Engineer: Which surface of the target does this nanobody cover?

Analyst: The target is an antibiotic biosynthesis monooxygenase from Alphaproteobacteria, and the binder covers a mostly helical face with adjoining loops and strands. Every structure and outcome here is a prediction, with no measured affinity behind it.

Engineer: The target sequence is MTAHIIETVTFRLEDGVSKQRFLETVAASTEFIKNRPGFIARRLSCGEDGTWVEHIEWATLEAAQSAAAALPKTESVRPFLDCINGPSAVLRHSVLAVSA

The starting nanobody is QVQLAETGGGLVQPGGARTLSCAASESKIRLIMWGWYRQAPGKPRELVAEINIIRGSNYGDSLKGRFTISRDNAANTVNLQMNNLAPEDTALYYCNALIRSNKKGRDYWGQGTQVTVSS

Predicted starting complex, target first:
Amino acid sequence: MTAHIIETVTFRLEDGVSKQRFLETVAASTEFIKNRPGFIARRLSCGEDGTWVEHIEWATLEAAQSAAAALPKTESVRPFLDCINGPSAVLRHSVLAVSA
Amino acid sequence: QVQLAETGGGLVQPGGARTLSCAASESKIRLIMWGWYRQAPGKPRELVAEINIIRGSNYGDSLKGRFTISRDNAANTVNLQMNNLAPEDTALYYCNALIRSNKKGRDYWGQGTQVTVSS
């Protein structure tokens, strides 16, 4: 059975980065992500403790991996990556079981 | 400036496992991509695995499912778990990092660690 892949990344922002500033950089990253082969959907949320959750649905694991390789080499997403505290990031891939 | 130091190479039996580790000398420098390449005698250097600053990973086509890359931020290392090793995995394994300095990407390479799979 082949199913879509959910990529979940939890992270905190770098010190001194506001929610407003970060959201500005997210808007700039949208063209990169939506144009990746195999991209299906993106949801980004923030908990009250300041932890962000990136939720991306991909058609295949290979699509997610190809995007991961391209992301740090894409100039337009650099401001987005600069806002993220890299050491805080946790990434998981899981198989989509139910979508409603 | 970043120095990369590989460890974990050596002789291993077919079907065996081995973990390679690469330590970076500077923890304050943002390594936007970090990973492993390998080169067997007479062959071009090829990507084994790479992992970006938010832990997205990518693997070389021929290595599907047997190798896993991870970053350990506390130790400032990138690790490569290699399972079910075969003679064709015999190669010099290099650590590589990409640093974004003044809007230019800059690659750094380690000296390499030899992995030899024998019968």
């Amino acid at each position: 059975m082949t199913a879509h892949i959910i990529e979940t990344v939890t992270f905190r922002l770098e010190d001194g980065v506001s929610k407003q500033r970060f959201l500005e950089t997210v808007a700039a990253s949208t063209e990169f992500i939506k144009n990746r082969p195999g991209f299906i959907a993106r949801r980004l949320s923030c908990g009250e403790d300041g932890t962000w959750v990136e939720h991306i649905e991909w058609a295949t694991l290979e699509a997610a991996q190809s995007a991961a390789a391209a992301l740090p080499k894409t100039e337009s997403v650099r401001p987005f990556l600069d806002c993220i505290n890299g050491p805080s990031a946790v990434l998981r891939h899981s198989v989509l079981a139910v979508s409603a | 400036q970043v120095q990369l130091a590989e460890t974990g190479g050596g002789l291993v039996q077919p079907g065996g496992a081995r973990t390679l580790s690469c330590a970076a000398s500077e923890s304050k420098i943002r390594l936007i991509m970090w990973g492993w390449y390998r080169q067997a005698p007479g062959k071009p250097r090829e990507l084994v695995a790479e992992i970006n600053i938010i832990r997205g990973s990518n693997y070389g086509d021929s290595l599907k499912g047997r190798f896993t890359i991870s970053r350990d931020n506390a130790a400032n290392t990138v690790n490569l778990q290699m399972n079910n090793l075969a003679p064709e995995d015999t190669a010099l394994y290099y650590c590589n990092a990409l640093i974004r300095s003044n809007k230019k990407g800059r690659d750094y390479w380690g000296q390499g660690t030899q992995v030899t799979v024998s019968s």

Numbering runs sequentially along each chain, with no antibody scheme. The first mutant changes the binder's methionine 33 to alanine, serine 57 to threonine and glycine 105 to valine. What happens?

Analyst: Predicted affinity falls sharply. Met33 in CDR1 rests against the target's Ala69 and Pro72, and alanine loses both. Position 57 only grazes the target either way, and 105 makes no lasting contact. The lost packing is a plausible cause, though the mutations are not separated.

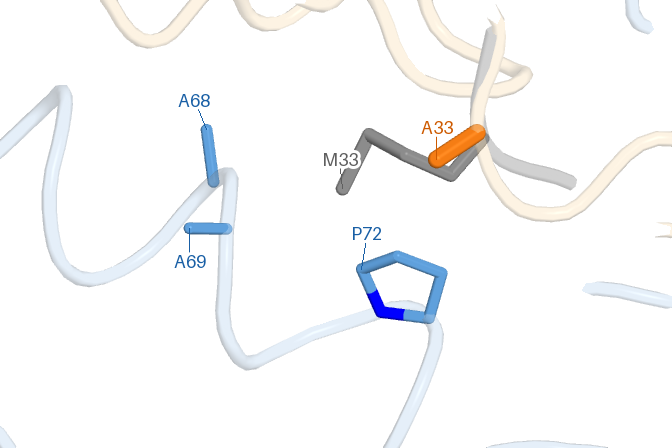
Methionine 33 to alanine near the target's Ala68, Ala69 and Pro72, with the old side chain gray, the new one orange and target residues blue. Here and below, any dashes link polar atoms that lie close in one sampled model; the text goes by what most predictions agree on, which may be fewer bonds.

Engineer: What about asparagine 58 to leucine, in CDR2?

Analyst: It brings a large fall in predicted affinity. Both side chains lie against the target's Gln65 and Ala69, while the binder's Ile54 shifts from target Leu71 to Ala89. The contacts do not really explain the loss.

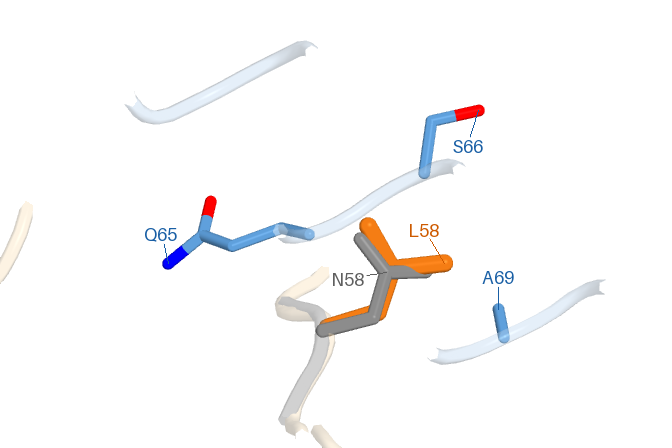
Asparagine 58 to leucine beside the target's Gln65, Ser66 and Ala69.

Engineer: And methionine 33 to leucine, isoleucine 53 to leucine and arginine 55 to valine?

Analyst: Predicted affinity falls steeply, and the binder cannot be placed reliably. Besides altering Met33 and the lightly engaged Ile53, this removes CDR2's Arg55, which leans on target Ala89 and hydrogen bonds to its backbone. Valine's side chain cannot donate such a bond, but no one mutation can be blamed.

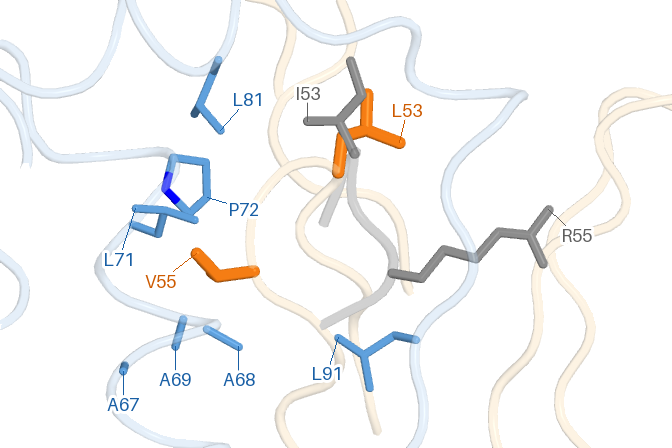
Arginine 55 to valine and isoleucine 53 to leucine, overlaid on the earlier pose near the target's Ala68, Leu71, Leu81 and Leu91.

Engineer: How does isoleucine 54 to leucine fare?

Analyst: Predicted affinity holds about level, so the incumbent stays. This CDR2 position keeps target Ile84 and trades Leu71 for Leu81, while the binder's Ile53 settles against Gly86. The hydrophobic patch seems to accept either isomer.

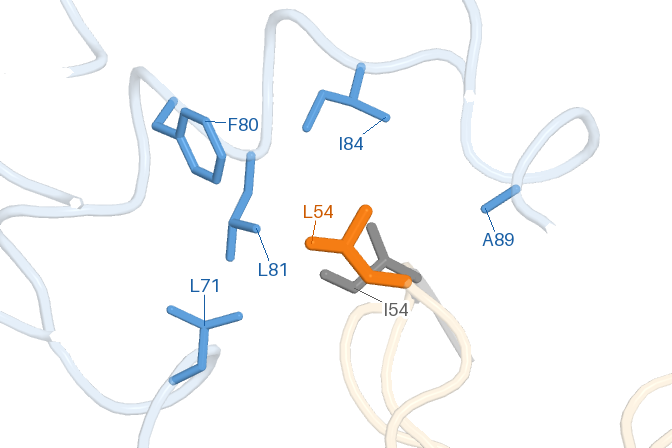
Isoleucine 54 to leucine among the target's Leu71, Phe80, Leu81, Ile84 and Ala89.

Engineer: In CDR3, arginine 100 to threonine?

Analyst: Predicted affinity is essentially unchanged, and the mutation is not kept. Arginine forms a salt bridge with target Glu75 but also lies against the like-charged Arg78. Threonine only brushes Arg78 and Asp82. Perhaps attraction and repulsion roughly cancel, so losing both costs little.

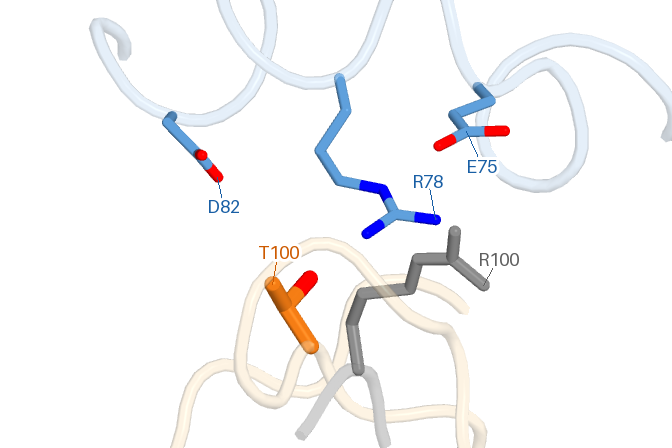
Arginine 100 to threonine near the target's Glu75, Arg78 and Asp82.

Engineer: Take arginine 30 to methionine, glutamate 50 to serine and arginine 100 to methionine together.

Analyst: The fall in predicted affinity is large, with no dependable binding mode. Arg30 in CDR1 pairs with target Glu14 and hydrogen bonds to the backbone of Leu81 and Ile84, which methionine's side chain cannot do. Glu50 is peripheral here and position 100 tolerates threonine, so Arg30 is my suspect, though it is not isolated.

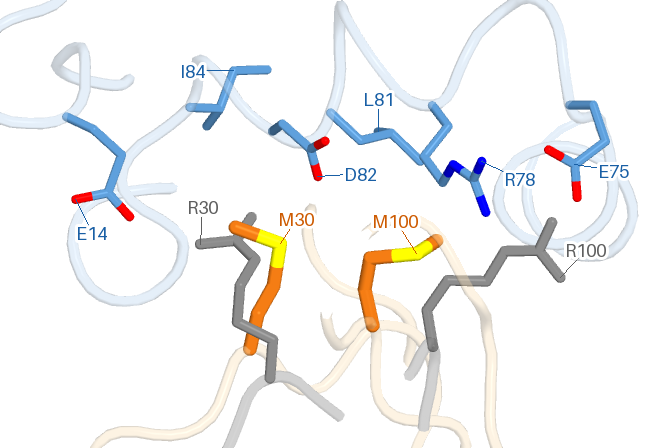
Arginine 30 to methionine and arginine 100 to methionine near the target's Glu14, Glu75, Arg78, Leu81 and Ile84.

Engineer: What comes of isoleucine 53 to alanine, glycine 56 to aspartate and tyrosine 59 to proline?

Analyst: Predicted affinity falls far below the incumbent's, and the pose is uncertain. All three original residues only skim the target, so their contacts explain little. Replacing a glycine and introducing a proline could distort CDR2.

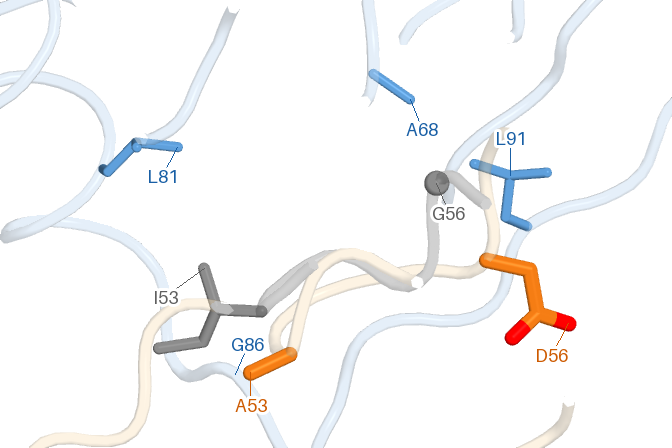
Isoleucine 53 to alanine and glycine 56 to aspartate, overlaid on the earlier pose near the target's Ala68, Leu81, Gly86 and Leu91.

Engineer: And arginine 30 to tryptophan alone?

Analyst: Predicted affinity falls heavily, and no trustworthy complex emerges. This time position 30 is isolated. A bulky neutral ring cannot form the salt bridge with target Glu14, and it probably fits poorly where a flexible, positive side chain reaches backbone carbonyls.

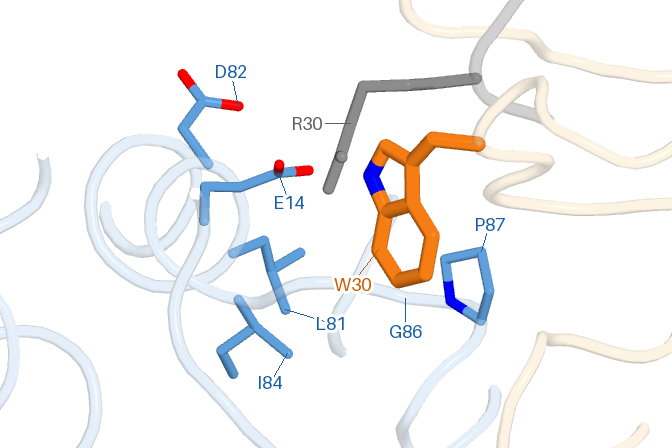
Arginine 30 to tryptophan near the target's Glu14, Leu81, Asp82 and Ile84.

Engineer: Suppose we combine arginine 55 to glycine, glycine 56 to alanine and lysine 103 to glycine.

Analyst: That gives a steep fall in predicted affinity and leaves the placement unresolved. Arg55's hold on target Ala89 is the clearest thing removed, since Gly56 and CDR3's Lys103 make only glancing contact. Moving the glycine along CDR2 might also reshape the loop.

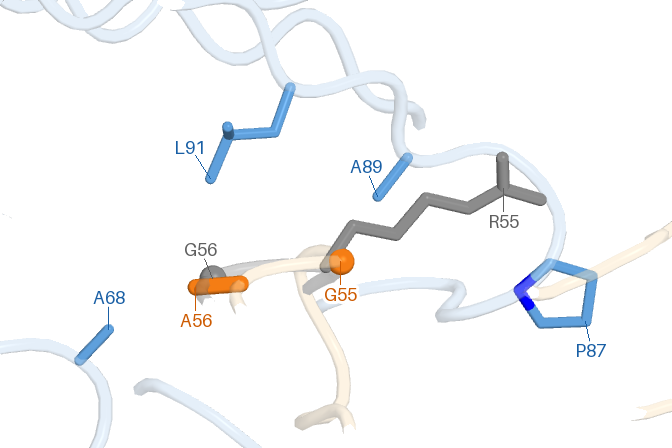
Arginine 55 to glycine and glycine 56 to alanine near the target's Ala68, Pro87, Ala89 and Leu91.

Engineer: What about arginine 30 to serine, asparagine 52 to glutamine and serine 57 to glycine?

Analyst: Predicted affinity falls a long way, without a credible pose. Serine lacks the charge and reach to pair with target Glu14. Asn52 in CDR2 hydrogen bonds to the target's Ala68 backbone and touches Pro72, and the longer glutamine may overshoot. Either could matter, as could added flexibility at 57.

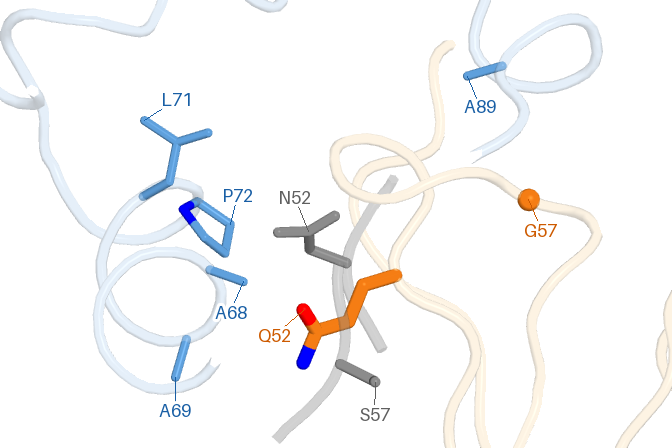
Asparagine 52 to glutamine and serine 57 to glycine near the target's Ala68, Ala69, Leu71 and Pro72.

Engineer: How about isoleucine 54 to glycine?

Analyst: Predicted affinity falls markedly, and the docking becomes unreliable. Glycine leaves no side chain to meet target Leu71 and Ile84. Since leucine is tolerated, the position appears to need hydrophobic bulk.

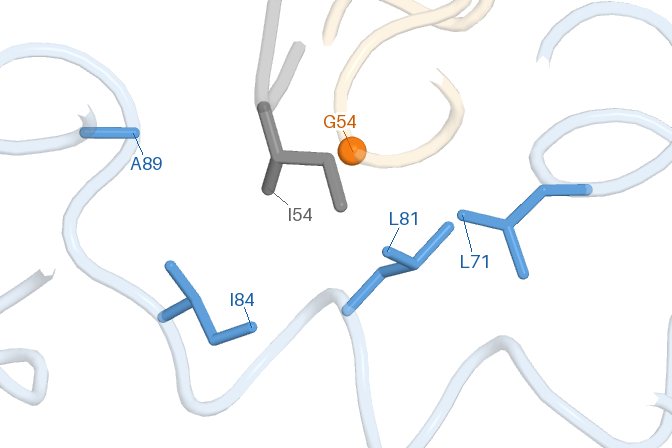
Isoleucine 54 to glycine, overlaid on the earlier pose near the target's Leu71, Leu81, Ile84 and Ala89.

Engineer: Now arginine 30 to lysine, isoleucine 53 to leucine and isoleucine 54 to leucine?

Analyst: Predicted affinity rises, and this mutant becomes the incumbent. Lys30 keeps the salt bridge to target Glu14 and the backbone bonds to Leu81 and Ile84, adding Asp82's backbone. Leu53 nestles against target Leu81 and Gly86, which isoleucine only grazed, and Leu54 meets Val9 and Ile84. Leu54 alone is neutral, so the gain probably involves the other mutations or the combination.

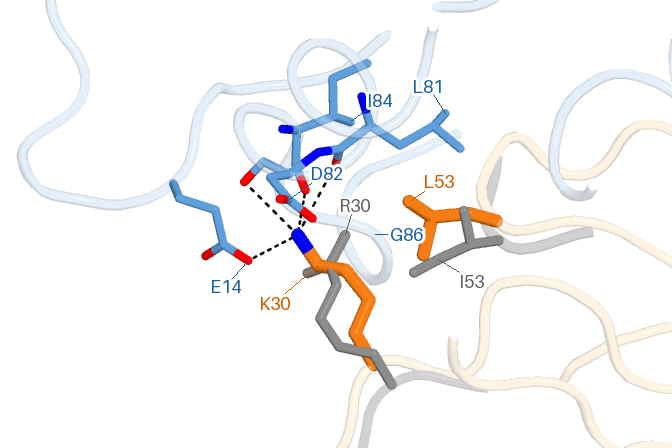
Arginine 30 to lysine and isoleucine 53 to leucine near the target's Glu14, Leu81, Asp82, Ile84 and Gly86.

Engineer: On that background, glycine 56 to glutamate?

Analyst: Predicted affinity falls sharply, with no convincing arrangement of the complex. Gly56 sits lightly by target Ala68 and Leu91. The mutants carrying aspartate or alanine here also do badly, albeit with other mutations, which suggests little room for a side chain or a loop shape that needs glycine.

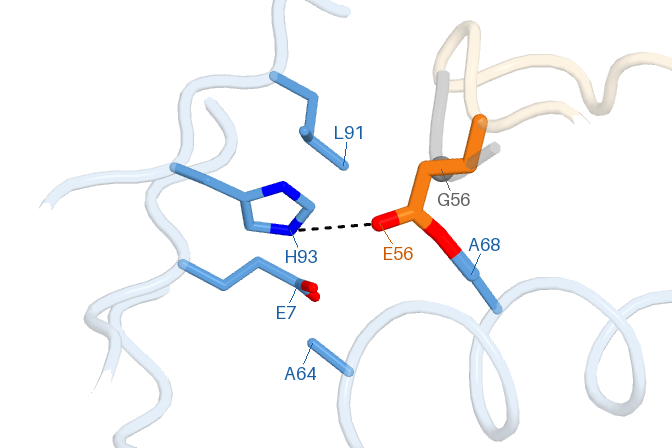
Glycine 56 to glutamate near the target's Glu7, Ala64, Ala68, Leu91 and His93.

Engineer: What does isoleucine 32 to tyrosine do?

Analyst: Predicted affinity rises, and Tyr32 joins the incumbent. Isoleucine at this CDR1 position touches target Pro72. Tyrosine instead lies against Arg78, Leu81 and Asp82 and hydrogen bonds to Asp82. A ring with a polar tip seems well matched to this partly greasy, partly charged surface.

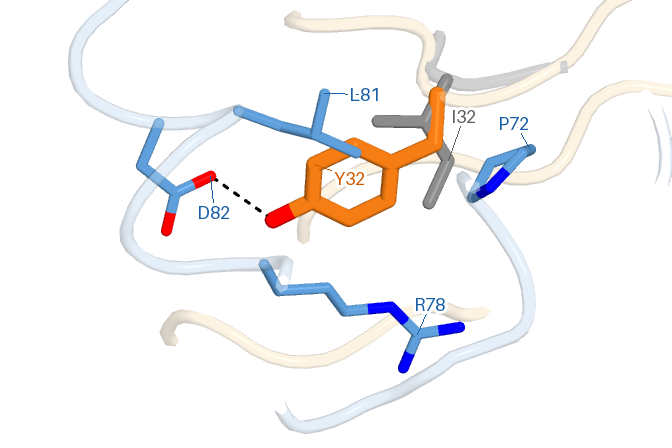
Isoleucine 32 to tyrosine near the target's Pro72, Arg78, Leu81 and Asp82.

Engineer: And tyrosine 32 to arginine?

Analyst: There is a large fall in predicted affinity, and the pose is no longer secure. Arginine could in principle pair with target Asp82, but it gives up the ring and may bring positive charge close to Arg78. Both residues that fare better here are uncharged.

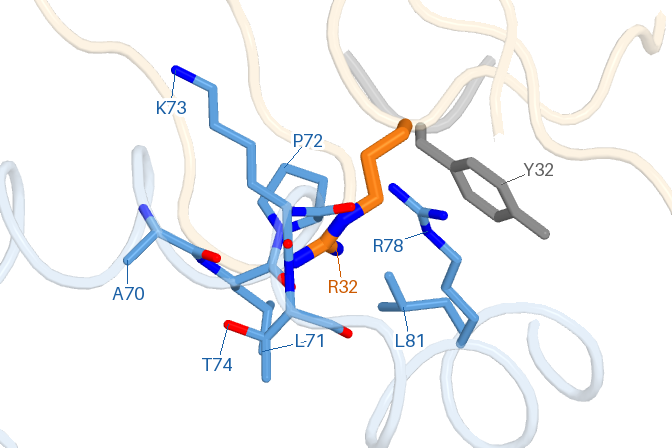
Tyrosine 32 to arginine, overlaid on the earlier pose near the target's Pro72, Lys73, Arg78 and Leu81.

Engineer: What about methionine 33 to valine, glutamate 50 to asparagine and leucine 98 to glutamate?

Analyst: Predicted affinity falls substantially. Val33 keeps target Pro72 but loses Ala69. Asn50 drops the salt bridge that Glu50 makes with target Lys73 in the incumbent, and Glu98 in CDR3 gives up leucine's contact with Pro72. The binder's Lys30, Tyr32 and Arg100 also lose some packing, so the damage cannot be assigned to one mutation.

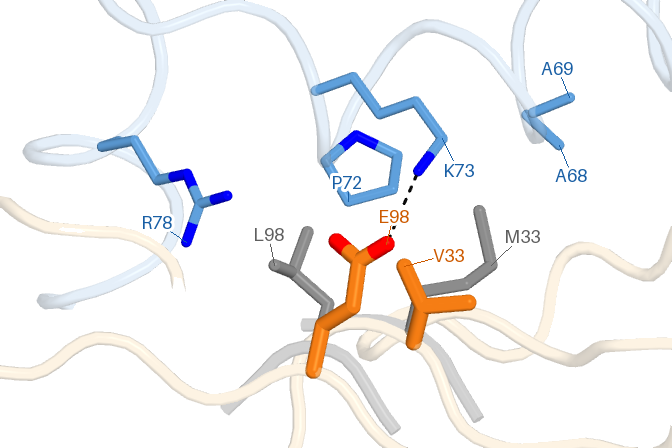
Methionine 33 to valine and leucine 98 to glutamate near the target's Ala69, Pro72, Lys73 and Arg78.

Engineer: Which design comes out best overall?

Analyst: The one carrying Lys30, Tyr32, Leu53 and Leu54. Its predicted affinity is far above the start's, and its interface is modelled with confidence. Its sequence is QVQLAETGGGLVQPGGARTLSCAASESKIKLYMWGWYRQAPGKPRELVAEINLLRGSNYGDSLKGRFTISRDNAANTVNLQMNNLAPEDTALYYCNALIRSNKKGRDYWGQGTQVTVSS

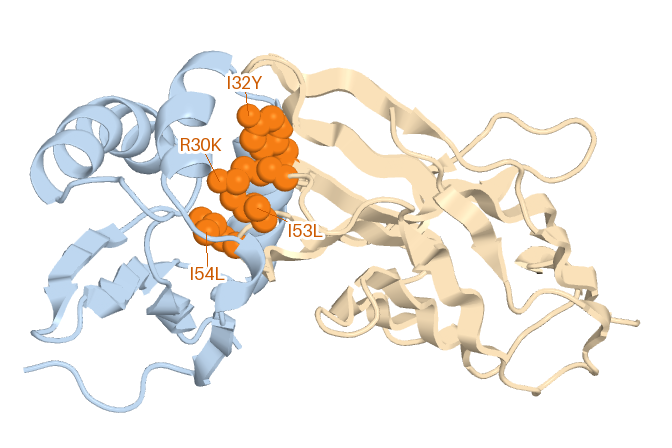
The whole final complex, with the target pale blue, the binder pale orange and side chains that differ from the start as orange spheres.

Engineer: So what does this target want from a binder?

Analyst: The predictions favor a flexible positive side chain at binder position 30, reaching target Glu14 and the backbone around Asp82, and tyrosine at 32 against Arg78, Leu81 and Asp82. In CDR2 they favor leucine-sized hydrophobes at 53 and 54 over target Leu81, Ile84 and Gly86, glycine at 56 and asparagine at 58.

The binder's Met33, Asn52 and Leu98 around target Pro72, Glu50 opposite Lys73, and Arg55 by Ala89 look worth keeping, though they change only in groups. Framework Asn73 bonds to the target's Pro87 backbone but is untested, and position 100 seems more forgiving. The predictions argue against losing the charge at 30, placing arginine at 32, emptying 54, adding a side chain at 56 or putting leucine at 58.